Scientist: A leucine sits among acidic residues on a helix of our target, a cystatin domain-containing protein from Dreissena polymorpha.

The target sequence is: MAAISCKILALTALVTMVQASSLSSFTLGGKEPMDSNDLEVDEIANFAANDIGSEYSVESVLKAQKQLVNGINYFLTIRISKSESIQARTCDVLVFNPPGTESYSLTSFSCY

The starting 77-residue minibinder is: VIEYEDYMEDILEAAREFFQENFGPESANSELYARIMKTVARMAEYRYKRGENTPEGLEQAKRQVRLMIRRQARKAA

The predicted pose of the binder on its target:
Amino acid sequence: MAAISCKILALTALVTMVQASSLSSFTLGGKEPMDSNDLEVDEIANFAANDIGSEYSVESVLKAQKQLVNGINYFLTIRISKSESIQARTCDVLVFNPPGTESYSLTSFSCY
Amino acid sequence: VIEYEDYMEDILEAAREFFQENFGPESANSELYARIMKTVARMAEYRYKRGENTPEGLEQAKRQVRLMIRRQARKAA
Repeated sequence: MAAISCKILALTALVTMVQASSLSSFTLGGKEPMDSNDLEVDEIANFAANDIGSEYSVESVLKAQKQLVNGINYFLTIRISKSESIQARTCDVLVFNPPGTESYSLTSFSCY
Repeated sequence: VIEYEDYMEDILEAAREFFQENFGPESANSELYARIMKTVARMAEYRYKRGENTPEGLEQAKRQVRLMIRRQARKAA
């Protein structure tokens, strides 16, 4: 009996991680912390800020995590500002790096 | 608009100057310097492809690069 069908455990098919990638009980790759001062994190943060608006620059990175999927998801909390303003905004951003590429895609962002 | 080679050269020269201001001239050929300059080049190319190769876009790119280098200098302290 390969399937533990829709039990609480659940959704944990006995099948390999390949089939588990989208289920909530399968946080594949899990979110792993990154050093918010890492140069890689700075690059991703600057990409996200520029994609939100070309006038934005990154003032700081408050939190950074990565998650191995088919590619890499980056979850950053950044403070960004416009050059004409002293007011900074805090944004949560999700950036995706497709596998085998050096490109980024801003999947979503939320500023508060 | 600014041609790619002039745009890239200007940003990279500015980044070198920003690096020296924050890390000192002795560190200009360090491994950290090489990594930062590669990152700056990638950022500049992305902005160029978005059509930000104007005088205003160049100045904004330099501002972003300066802030990044300052953050890295604080970390490396």

How does it meet that leucine?

Colleague: Every structure and binding effect here is computed, not measured. The binder's third and fourth helices surround target Leu39 with Arg35, Ile36, Thr39, Met68 and Gln72. Binder arginines form salt bridges with target Asp38, Asp42, Glu43, Asp51, Glu59 and Glu102.

Scientist: What does R35E+R47F+R50I do in the third helix?

Colleague: Predicted binding is greatly reduced, with no reliable placement on the target. Binder Arg35 and Arg50 originally pair with target Asp38 and Asp51, while binder Arg47 rests against target Asn50. Losing positive charge beside an acidic surface probably hurts.

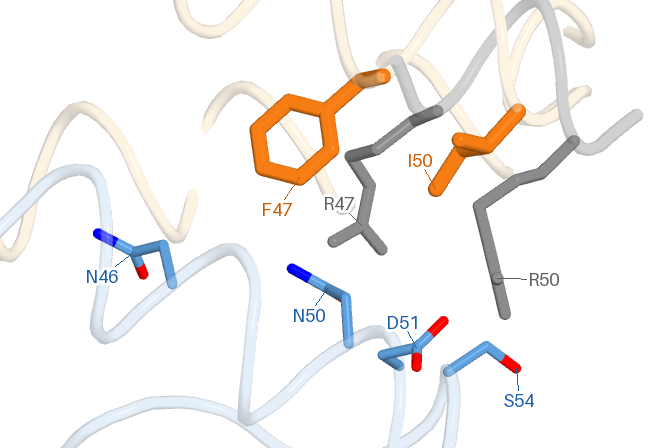
R47F+R50I near target Asn50 and Asp51, with old side chains gray, new ones orange and target residues blue. Only one of the repeated predictions is pictured each time, with dashes for its possible hydrogen bonds; the text counts only contacts that most of the models share.

Scientist: And I36Y+R42I, on the same helix?

Colleague: It scores below the start. Binder Tyr36 loses the isoleucine's contact with target Leu39. Binder Ile42 touches target Tyr104 but cannot make the arginine's salt bridges to target Glu43 and Glu102. Either loss could matter.

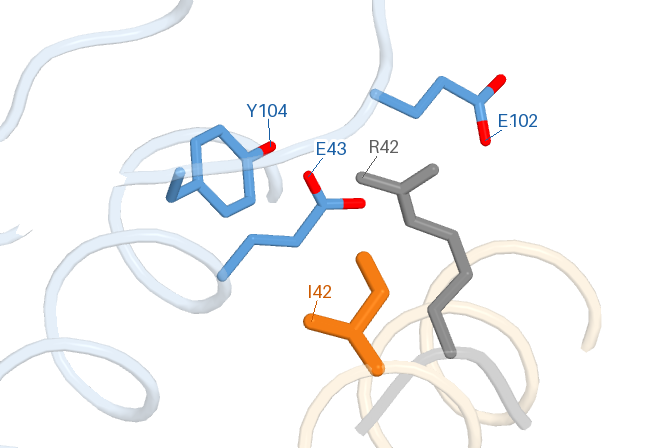
R42I beside target Glu43, Glu102 and Tyr104.

Scientist: What about R63N+R71L in the fourth helix?

Colleague: It is expected to be a much weaker binder, and its position is uncertain. Binder Arg63 and Arg71 pair with target Glu59 and Asp42 and hydrogen-bond to the target's strands. Shorter, neutral replacements probably cannot do both jobs.

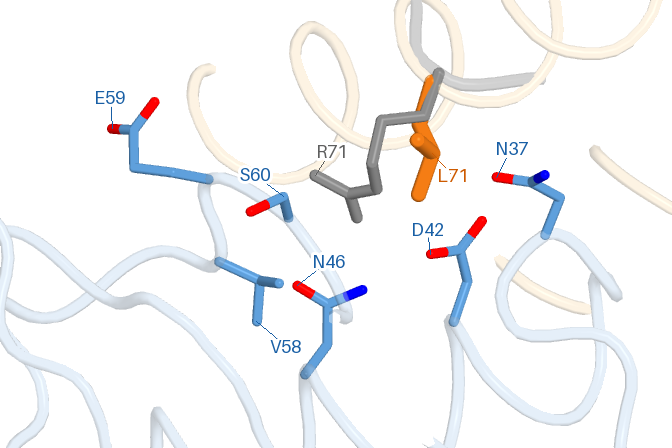
R71L overlaid on the earlier pose, near target Asp42 and Val58.

Scientist: How does M43L+Q64H+R71K fare?

Colleague: Far below the start, without a dependable bound structure. Binder Met43 and Gln64 originally meet target Asn46. Lysine keeps the charge of binder Arg71 but lacks its broad hydrogen-bonding group, though this trial cannot single out a cause.

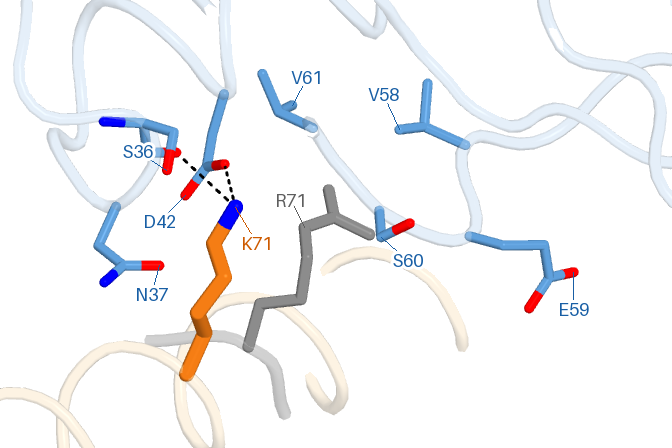
R71K near target Asp42, Val58 and Glu59.

Scientist: And M43L+M68R?

Colleague: Predicted binding falls sharply, and no clear arrangement emerges. Binder Met68 lies against target Leu39 and Asp42, and a charged group may suit the leucine poorly. M43L, shared with the previous trial, could also be responsible.

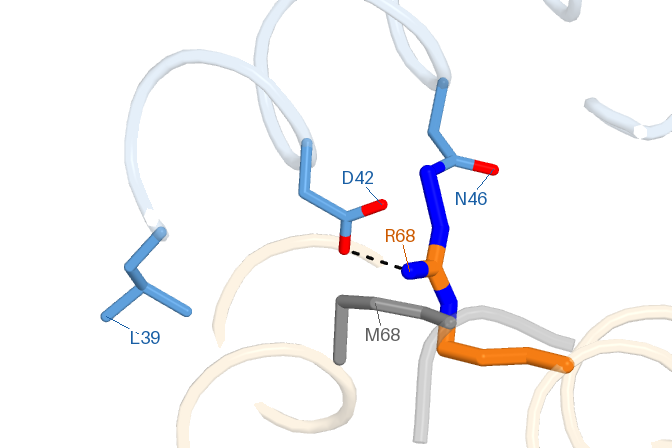
M68R beside target Leu39, Asp42 and Asn46.

Scientist: What happens with Y46R in the third helix?

Colleague: Predicted binding is greatly improved, making this the best design so far. The tyrosine touches target Phe47 and hydrogen-bonds to target Asp51. The arginine instead pairs with target Glu43, bonds to the backbone of target Glu102 and lies against target Tyr104. Its reach and charge seem to suit this acidic patch, even though binder Arg42 gives up target Glu102.

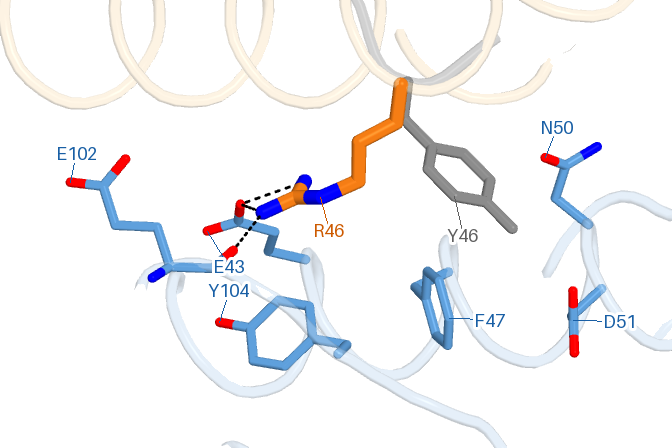
Y46R among target Glu43, Phe47, Asp51, Glu102 and Tyr104.

Scientist: With Y46R carried forward, what does I36E+R46K+E52R do?

Colleague: It scores far lower, and its contacts cannot be trusted. It puts a charge beside target Leu39, shortens the new arginine and replaces the binder loop glutamate that bonds to target Asn50. Any of these might contribute.

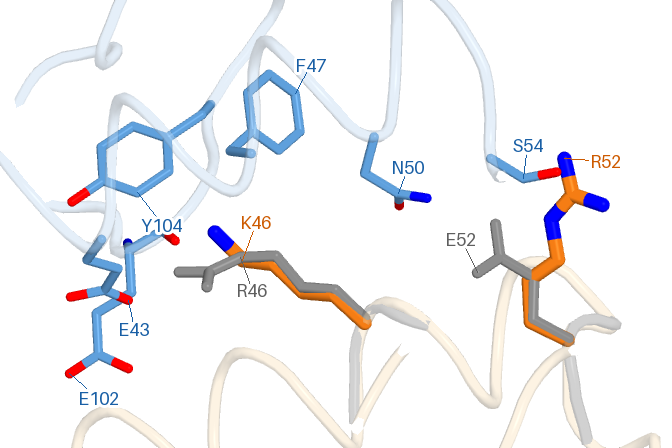
R46K+E52R overlaid on the earlier pose, near target Glu43, Asn50 and Glu102.

Scientist: And K75R, near the end of the fourth helix?

Colleague: Predicted binding is essentially unchanged, so lysine stays. Both side chains touch target Asn37. Arginine trades a salt bridge with target Asp35 for a hydrogen bond to that asparagine's backbone, apparently an even exchange.

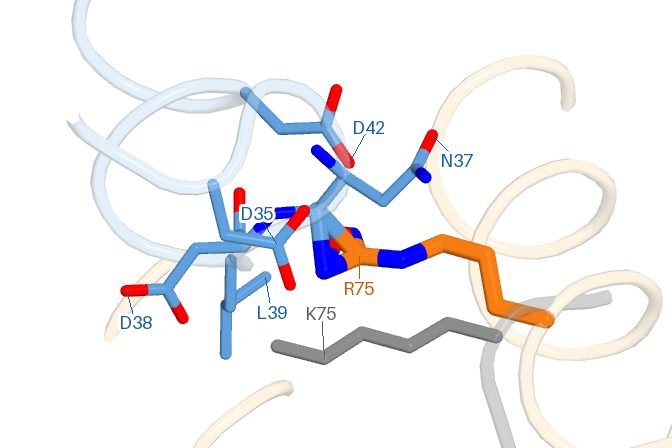
K75R near target Asp35 and Asn37.

Scientist: What comes of R46F+R47W?

Colleague: A much weaker binder is expected. Binder Phe46 still touches target Tyr104, and binder Trp47 still meets target Asn50. But phenylalanine cannot make the arginine's bonds to target Glu43 and Glu102, suggesting that packing alone is insufficient. Binder Thr39 also loses its contacts.

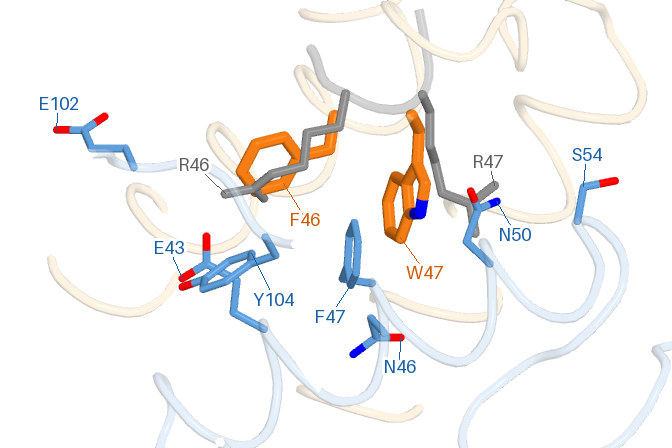
R46F+R47W near target Glu43, Asn50 and Tyr104.

Scientist: How about Q64W+R71Y+K75S?

Colleague: That lands far below the best design so far, with no convincing docking. Beforehand, binder Gln64 bonds to the backbone of target Tyr56, while binder Arg71 and Lys75 pair with target Asp42 and Asp35. Bulky rings may fit this polar network badly.

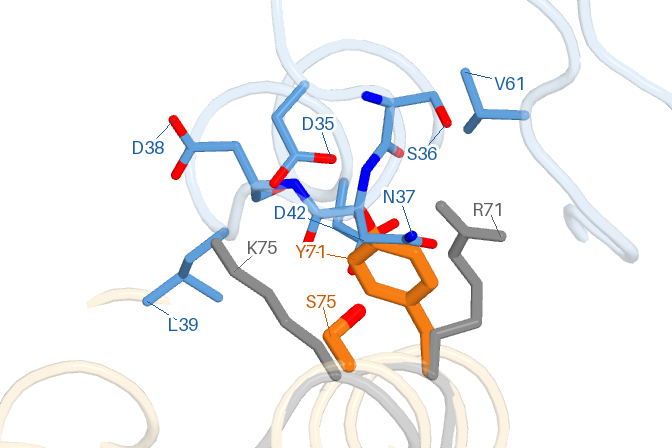
R71Y+K75S overlaid on the earlier pose, near target Asp35, Asn37 and Asp42.

Scientist: What does Y48F+Q60N give?

Colleague: It is expected to be a stronger binder, and both mutations are kept. Binder position 48, in the third helix, has no lasting target contact either way. In the fourth helix, binder Asn60 bonds to the backbone of target Ser54, replacing the glutamine's bonds to target Glu55, Tyr56 and Ser57. Binder Arg63 picks up target Glu55 and Ser57. That rearrangement may help, but neither mutation is tested alone.

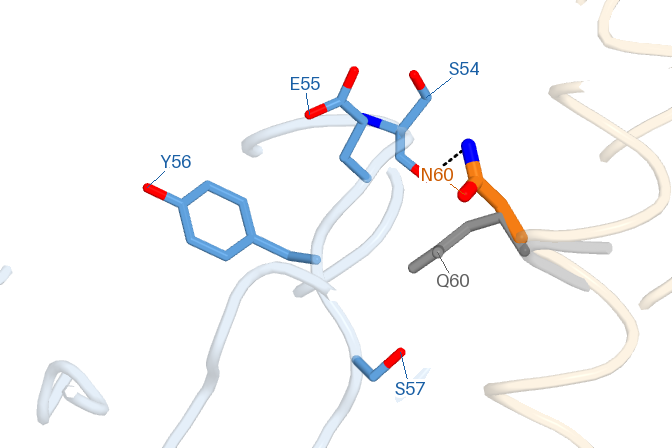
Q60N beside target Ser54, Glu55, Tyr56 and Ser57.

Scientist: And E52F+L67F+R71W on that design?

Colleague: Predicted binding is greatly reduced, leaving the complex poorly defined. The mutations remove binder Glu52, which bonds to target Asn50, and binder Arg71, which pairs with target Asp42. Binder Leu67 only grazes target Ser57 and Val58, and larger rings might crowd that strand.

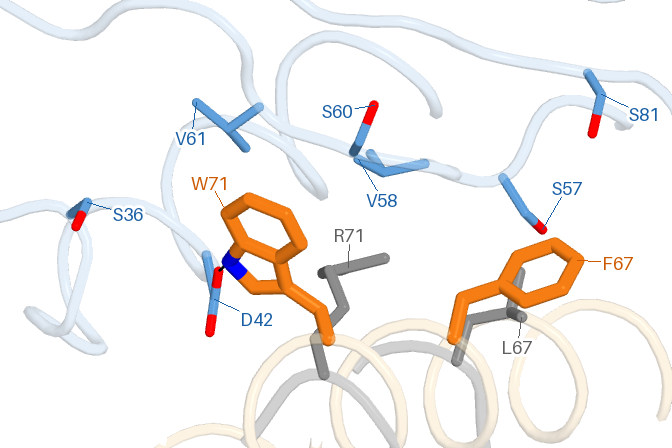
L67F+R71W near target Asp42, Ser57 and Val58.

Scientist: Where does R71Q+Q72L come out?

Colleague: Far below the best design so far, with no trustworthy placement. Binder Arg71 and Gln72 both engage target Asp42 and the target backbone. Removing the charge of one and the amide of the other plausibly leaves that aspartate poorly partnered.

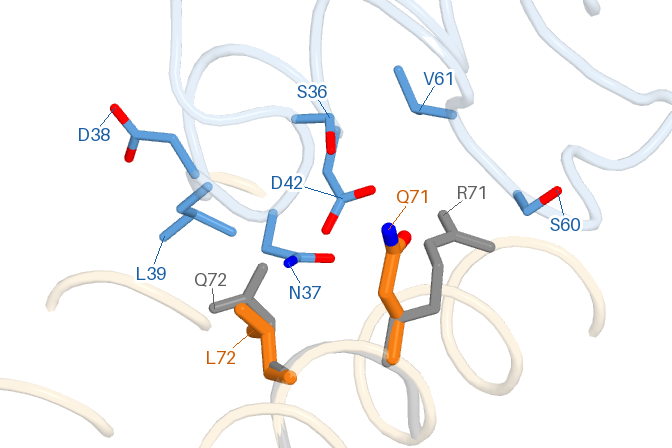
R71Q+Q72L overlaid on the earlier pose, near target Asn37, Leu39 and Asp42.

Scientist: What about M37Q+E52Q+K75A?

Colleague: Predicted binding is improved, and all three carry forward. Binder Gln52 keeps the hydrogen bond to target Asn50 and adds contact with target Ser54, perhaps also easing repulsion from the acidic surface. Binder Ala75 still touches target Asn37 but loses the lysine's bond to its backbone and the salt bridge with target Asp35. Binder position 37 makes no consistent contact before or after. The credit belongs to the set.

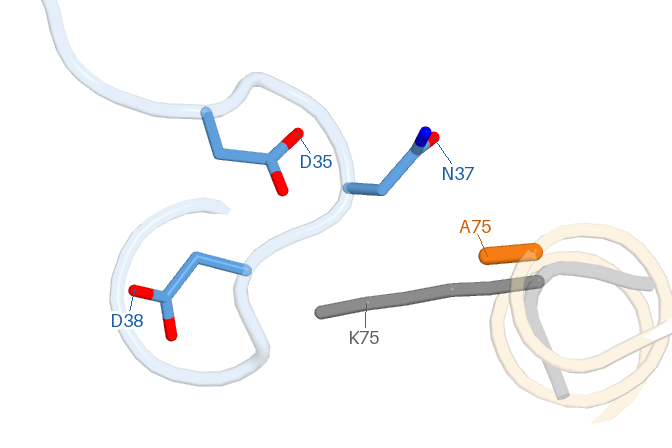
K75A near target Asp35, Asn37 and Asp38.

Scientist: And T39V in the third helix?

Colleague: It scores about level, so threonine stays. The similarly shaped valine also rests against target Leu39 and Glu43, suggesting that shape matters more here than the hydroxyl.

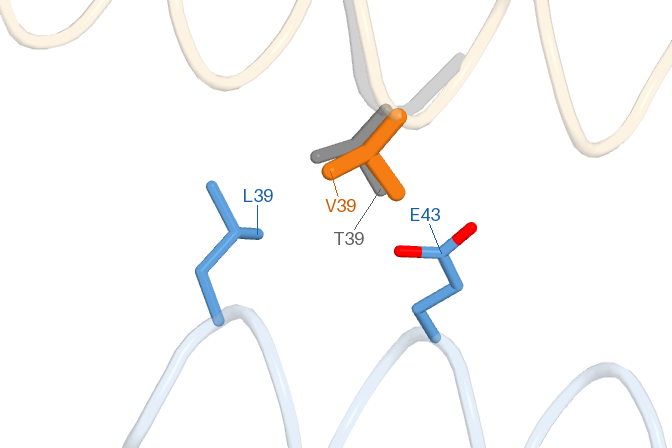
T39V beside target Leu39 and Glu43.

Scientist: How does N60Q+L67A do?

Colleague: A weaker binder is predicted, so neither is kept. Binder Gln60 exchanges the backbone bond to target Ser54 for contacts with target Glu55 and Ser83, and binder Arg63 loses its bond to target Ser57. This fits a preference for asparagine, though trimming binder Leu67 beside the target strand may also cost something.

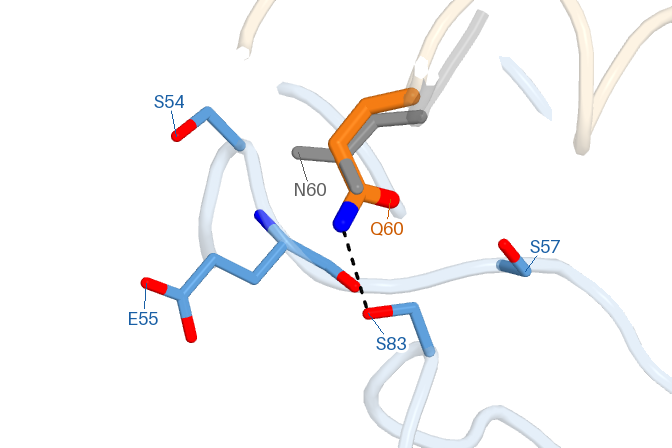
N60Q near target Ser54, Glu55, Ser57 and Ser83.

Scientist: What does E59R do in the binder's fourth helix?

Colleague: Predicted binding stays about the same, and the glutamate remains. Neither side chain holds a target contact, which probably explains why reversing the charge matters little.

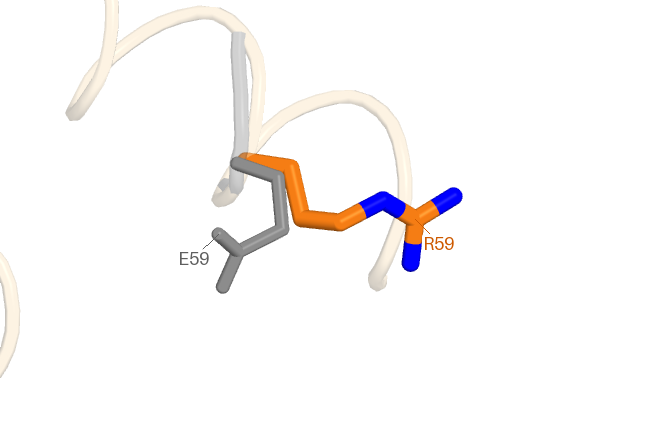
E59R, with no target residue close enough to draw.

Scientist: Which design is best overall?

Colleague: The one carrying M37Q+Y46R+Y48F+E52Q+Q60N+K75A, which is expected to bind far more strongly than the start.

Its sequence is: VIEYEDYMEDILEAAREFFQENFGPESANSELYARIQKTVARMAERRFKRGQNTPEGLENAKRQVRLMIRRQARAAA

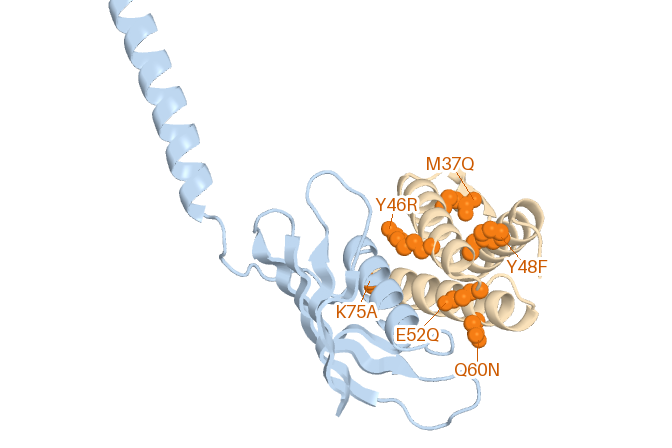
The final complex, with the target pale blue, the binder pale orange and side chains that differ from the start as orange spheres.

Scientist: So what does this target want from a binder?

Colleague: The predictions favor arginines that reach its acidic side chains. The clearest case is binder Arg46, against target Glu43, Glu102 and Tyr104. Binder Arg35, Arg42, Arg50 and Arg71 pair with target Asp38, Glu43, Asp51 and Asp42, respectively. Every trial replacing binder Arg71 scores far lower, even with lysine, although other mutations always accompany it.

Around target Leu39, the favored design keeps the binder's nonpolar Ile36 and Met68, with threonine or valine serving at binder position 39. Neutral amides at binder positions 52, 60, 64 and 72 supply hydrogen bonds to target Asn50, Ser54, Asn46 and Asp42. Binder positions 59 and 75 look tolerant. The predictions argue against combinations that strip the central salt bridges, put charges on the nonpolar side chains around target Leu39, or exchange polar contacts for bulky aromatic rings.